The target is a type II toxin-antitoxin system death-on-curing family toxin from Thiotrichales.

Target sequence: MAYVLLSVEQIEYLHEEVLYDGELSGLAGDKSLASVLARVEHRLTYGLINDVYELAATYATVLAVGHVFNDGNKRTAFTTMNVCLVLNGIDPQFDVIEAADILIEIAQGKKNEQDLAVWLRNRTTNN

Starting binder sequence: MSLEEKLKEILAILREAIKKGPEISEEEKEEIVAVLREKIEKVEISEKERRFLRRRLKRVEKSRNPLLAMALYSTIQEIRGGNPFQ

Structure prediction before any mutation:
């Protein structure tokens, strides 16, 4: 199955839209969004992403851990995950607090993208 | 038609616009804005948060880029959940 992917430019648009007043837009220091997103492409190439939930969780994980933006890294990760799901036909009707807790644990190294993918899969249409 | 059904319809419109380009039509935008406005007015949030979402909706009204509407939809869900990423 071919997935609808998100580009560097699209994720930059999402980043700008999630910032609150007073937050700093744009890339932190020498960071490269393209380099962070290359991790998603790499996992697709190696067969490590096998459904849309894994794809969305991978986007969220690389953005939350990668620290590419000055502000709004977790919010960009959350929004990118949601957009990825919708673009691929999944309506994300999950508890935001639970999703946020998993993303925070991922940023702390306590969970990984597979934990998030399992959680997403269990919170959408089929269950 | 329920608000949930309207939301599913506008998400389908946005998905197709993002996949295929070009930008959303003016008629599609009017429908998307109307549904998002209804959601913003019905969610149980503070008036400060509601004013913030109304300002973001005005950006959607002025743009042909469907990603702005998608970002707003996600932001509504985040704020409804207590804004956990602050």

Every structure and outcome described here comes from computational prediction rather than measurement.

## Design 1

The starting binder, the first reference, receives R15→Q in helix 1 and N83→G in the C-terminal loop. R15 rests against target L87, and N83 hydrogen-bonds to target Y20. The pair is predicted to be harmless but no improvement, and is not kept. Q15 retains the L87 contact and bonds to the target's V86 backbone. G83 nearly loses Y20, but binder E78 takes up a hydrogen bond to it, perhaps compensating.

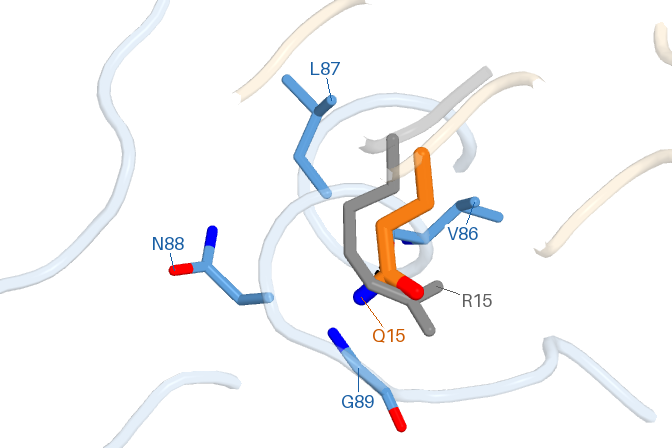
R15→Q beside target V86 and L87, with the old side chain gray, the new one orange and target residues blue. Only one of the repeated predictions is pictured each time, with dashes for its possible hydrogen bonds; the discussion ignores those that don't recur across predictions.

## Design 2

E4→V replaces a helix 1 residue that grazes target Q93, while Q77→A removes a helix 4 hydrogen bond to the target's P92 backbone. The predicted effect is neutral, and the reference stands. V4 has no lasting contact and A77 only brushes target V96, so the P92 bond appears dispensable.

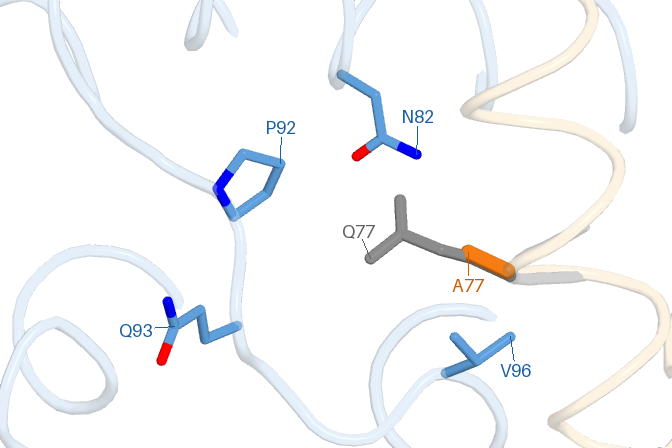
Q77→A with target N82, P92, Q93 and V96.

## Design 3

L11→Y and N83→F place aromatic rings at binder positions that touch target V86 and Y20, respectively. Together they are predicted to be harmful and are discarded. Y11 adds a bond to the V86 backbone, while F83 meets Y20 without one. Binder S74 loses target T79, and binder R56 loses the target's L19 backbone, suggesting that the added bulk shifts the binder.

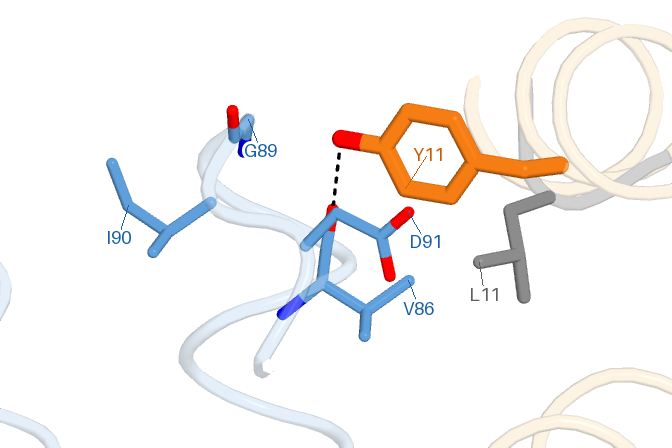
L11→Y near target V86, G89 and D91.

## Design 4

K19→I changes a helix 1 contact with target V4, and R55→Y replaces a helix 3 salt-bridge partner of target D21. These substitutions are predicted to be harmless, leaving the reference unchanged. I19 still lies against V4, whereas Y55 finds no steady partner. The D21 salt bridge seems to contribute little.

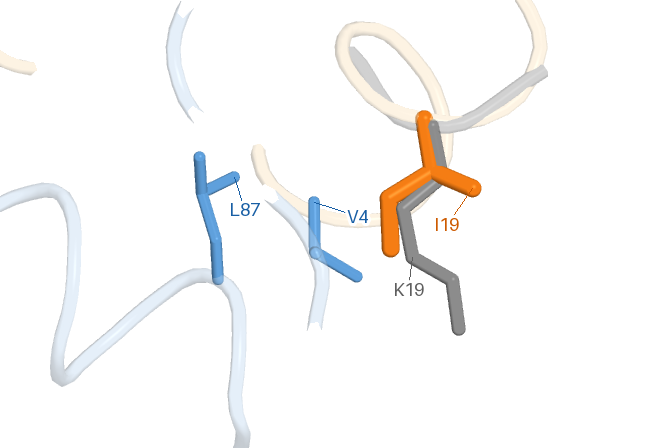
K19→I with target V4 and L87.

## Design 5

R15→Q, next to target L87, is now paired with Q77→K, at the residue bonded to the target's P92 backbone. This combination is predicted to be harmful and is dropped. Q15 bonds to the target's V86 backbone and K77 forms a salt bridge with target D91, but binder R56, A71 and S74 each lose an interaction. Since design 1 tolerates Q15, lysine is the likelier cause, perhaps gaining its charge pair at the expense of the fit elsewhere.

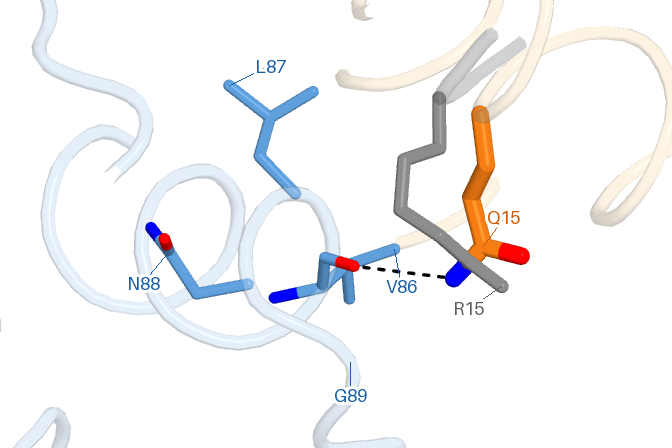
R15→Q alongside target V86, L87, N88 and G89.

## Design 6

E49→D shortens a helix 3 residue with no stable target contact. S74→V, in helix 4, removes a hydroxyl that bonds to target T79 and N82. The pair is predicted to be very helpful and becomes the reference.

V74 packs against target T79, N82 and V83, while D49 remains unengaged. Binder E78 gives up its salt bridge with target R75 and takes over the bonds to T79 and N82, and binder Q77 releases target P92. Valine plausibly adds nonpolar packing while glutamate keeps the polar partners satisfied, although neither substitution is tested alone.

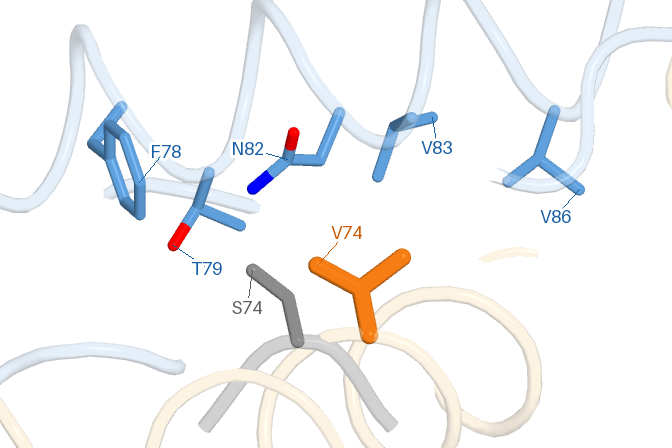
S74→V among target F78, T79, N82, V83 and V86.

## Design 7

R55→P alters a helix 3 residue now only just reaching target D21, and M70→F a helix 4 residue lying on target V83 and V86. The prediction is strongly harmful, so neither is retained. No reliable bound arrangement emerges. Because tyrosine is tolerated at 55, losing the charge is an unlikely explanation. Proline may disrupt the helix, or a rigid ring may not fit where flexible methionine does.

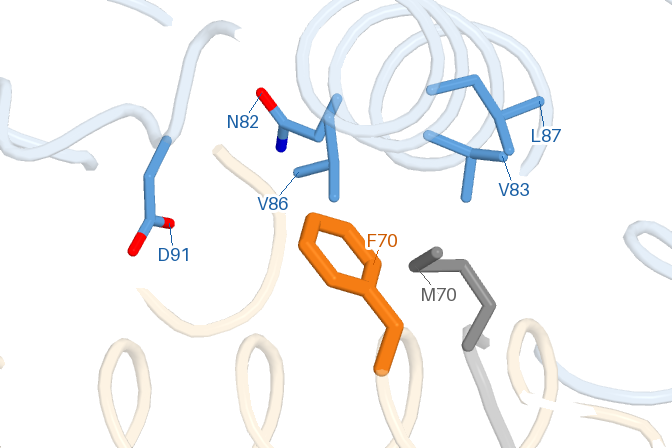
M70→F, overlaid on the reference pose, with target V83, V86 and L87.

## Design 8

L67→N makes polar a helix 4 residue seated against target Q10, Y13 and L14, while N83→E puts a charge at the binder's hydrogen bond to target Y20. Predicted to be very harmful, this design is also set aside. Its placement on the target is too uncertain to read contacts. Loss of leucine's hydrophobic packing is a plausible cause, though the new charge may contribute.

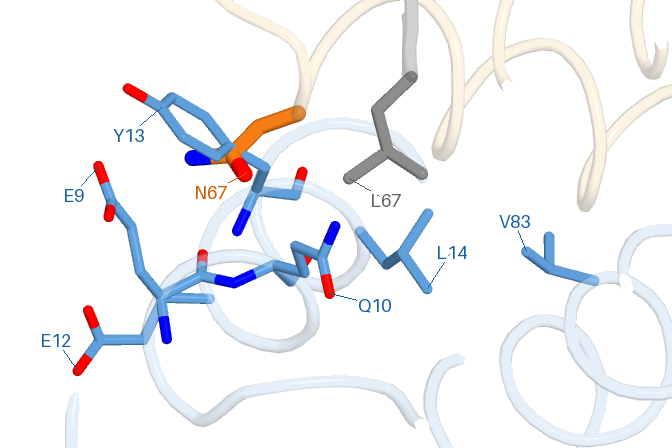
L67→N, superimposed on the reference pose, with target Q10, Y13 and L14.

## Design 9

E78→Y replaces the helix 4 residue bonded to target T79 and N82, and P84→Y the loop residue resting on target V96 and A100. The two tyrosines are predicted to be harmful, and the reference holds. Y78 touches target F78, N82, F94 and V96 but makes neither hydrogen bond, and Y84 barely reaches the surface. Binder V74 also loses target V83. The new packing apparently cannot repay these losses.

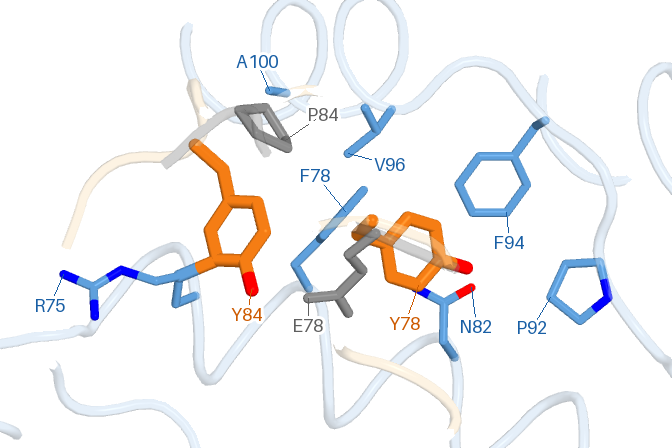
E78→Y and P84→Y with target F78, N82, F94, V96 and A100.

## Design 10

R15→F changes a residue that touches target V86 and L87 and bonds to the V86 backbone. L68→N changes a helix 4 contact with target E17. The result is predicted to be harmless, without displacing the reference. F15 lies against target V86 and D91, and N68 hydrogen-bonds to target Y13 and E17, a suitably polar setting. Binder I18 and K19 lose their contacts while helix 3 gains some around target Y20, so the changes may cancel.

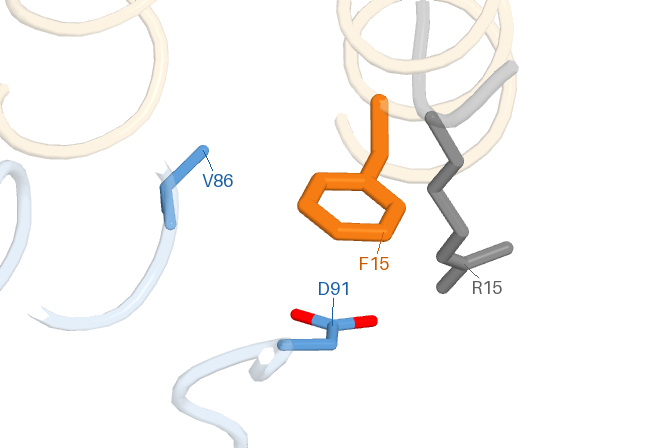
R15→F near target V86 and D91, with the reference binder overlaid on the new pose.

## Design 11

L11→Y enlarges a residue now skimming target V86 and D91, and L68→F enlarges one touching target E17. A strongly harmful effect is predicted, and both are rejected. Y11 bonds to the V86 backbone as binder R15 loses that bond. F68 meets target Y13 instead of E17, and binder M70 loses target V83. The rings may unseat helix 4. Both designs containing Y11 fare poorly, though neither isolates it.

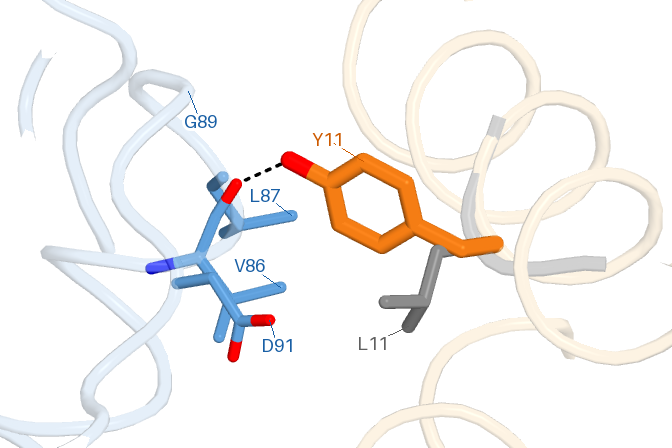
L11→Y with target V86, L87, G89 and D91.

## Design 12

K19→M alters the binder's contact with target V4, while F52→Y adds a hydroxyl to the helix 3 ring lying on target Y20. The pair is predicted to be harmful and is not adopted. Both contacts persist, and Y52 gains a bond to the target's E17 backbone. However, binder R56 loses the target's L19 backbone, and binder A71 loses E17. As position 19 tolerates isoleucine, the hydroxyl is the likelier cause, possibly disturbing its neighbors.

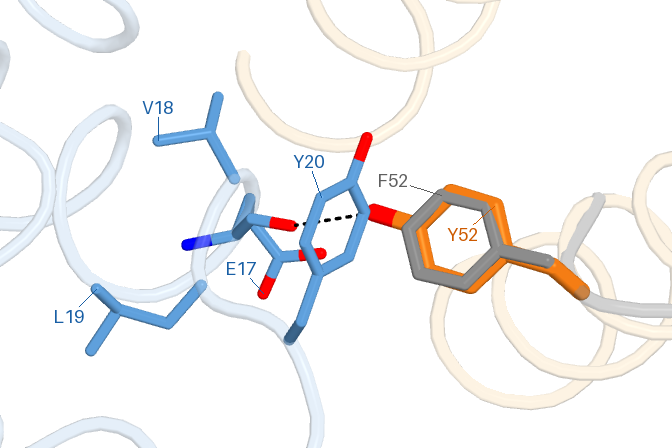
F52→Y beside target E17, V18, L19 and Y20.

## Design 13

L11→E introduces a charge at the fringe of target V86 and D91, and R80→A trims a helix 4 residue that grazes target Q93. This pairing is predicted to be helpful and is carried forward as the reference. E11 packs against V86 but sits near the like charge of D91, and A80 has no persistent contact. Binder Y73 loses a bond to D91. The contacts do not explain the gain.

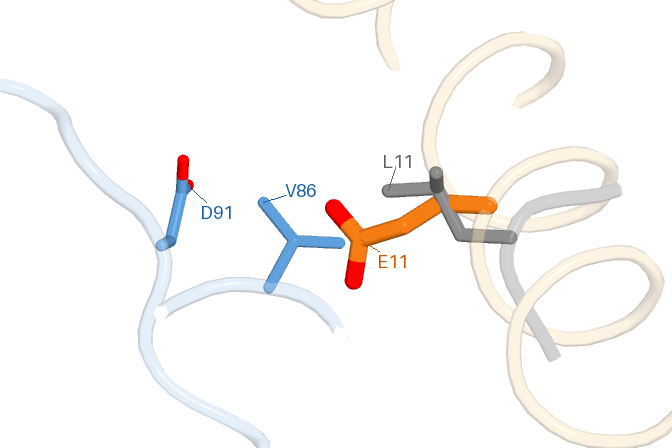
L11→E with target V86 and D91.

## Design 14

R56→Y removes a helix 3 salt bridge to target E17. F85→I replaces a loop ring nestled among target K74, R75, F78, A100, L103 and I104. The design is predicted to be severely harmful and is abandoned, with no dependable complex to inspect. Isoleucine probably cannot fill the aromatic site, and tyrosine cannot pair with the charge of E17, so either could be responsible.

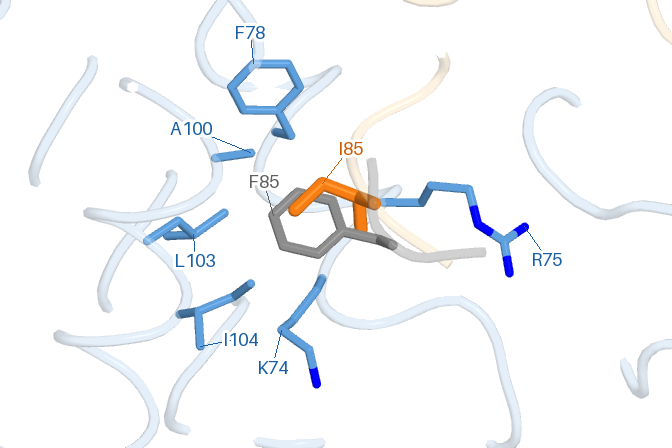
F85→I amid target K74, R75, F78, A100, L103 and I104.

## Design 15

N65→K lengthens a loop residue just reaching target Y13, and P84→L replaces the proline set against target F78, V96 and A100. These substitutions are predicted to be very harmful, so the reference remains. K65 packs on Y13, and L84 exchanges F78 for target I97, changes too modest to explain so large a drop. Given design 9, proline may be needed to shape the loop that presents binder F85.

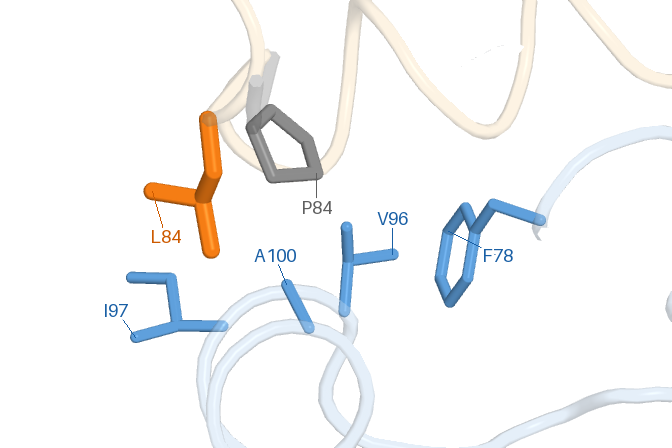
P84→L with target F78, V96, I97 and A100.

## Design 16

D49→N neutralizes a binder residue that now bonds to target Y20, and L67→F enlarges the one against target Q10, Y13 and L14. The predicted outcome is harmless, and the reference is retained. N49 barely meets Y20, while F67 extends to target L6 and V83. Binder R56 and R59 both lose their salt bridges to target E17, which may offset the broader packing.

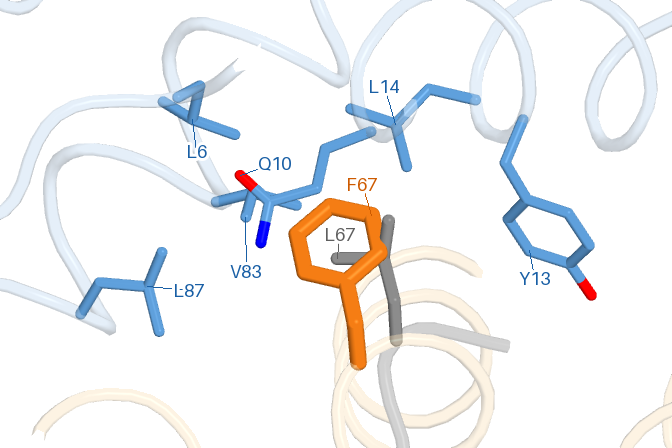
L67→F with target L6, Q10, Y13, L14 and V83.

## What the predictions favor

Design 13 is best overall, carrying L11→E, E49→D, S74→V and R80→A. It has a confidently modelled interface and is predicted to be much better than the starting binder.

Final binder sequence: MSLEEKLKEIEAILREAIKKGPEISEEEKEEIVAVLREKIEKVEISEKDRRFLRRRLKRVEKSRNPLLAMALYVTIQEIAGGNPFQ

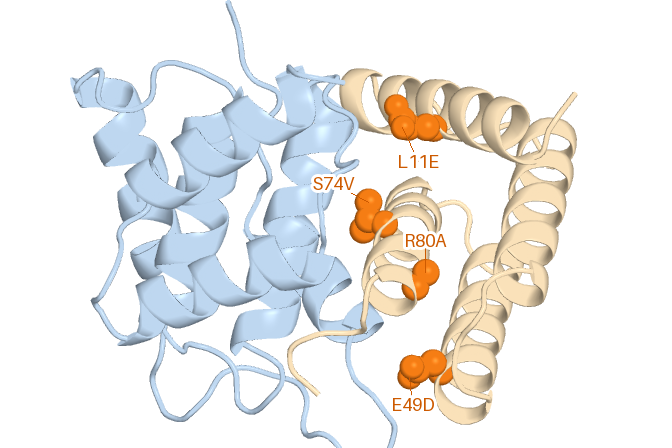
The final complex, with the target pale blue, the binder pale orange and side chains that differ from the start as orange spheres.

Since substitutions always come in pairs, preferences at single positions are inferences. The predictions favor a largely nonpolar face on binder helix 4: leucine or phenylalanine at 67 against target Q10, Y13 and L14, methionine at 70 against target V83 and V86, and valine at 74 against target N82 and V83. Binder E78 complements these by hydrogen-bonding to target T79 and N82.

In the binder's terminal loop, they favor proline at 84 and phenylalanine at 85, against the target surface around F78 and A100. Helix 3 contributes F52 against target Y20, with arginines at 56 and 59 pairing with target E17. Binder positions 4, 15 and 49 appear more permissive.

The predictions discourage aromatic rings at binder positions 11, 68, 70, 78 and 83, tyrosine at 52, lysine at 77, a polar residue at 67 and proline within helix 3. A new hydrogen bond or salt bridge seems of little value when it costs established contacts elsewhere.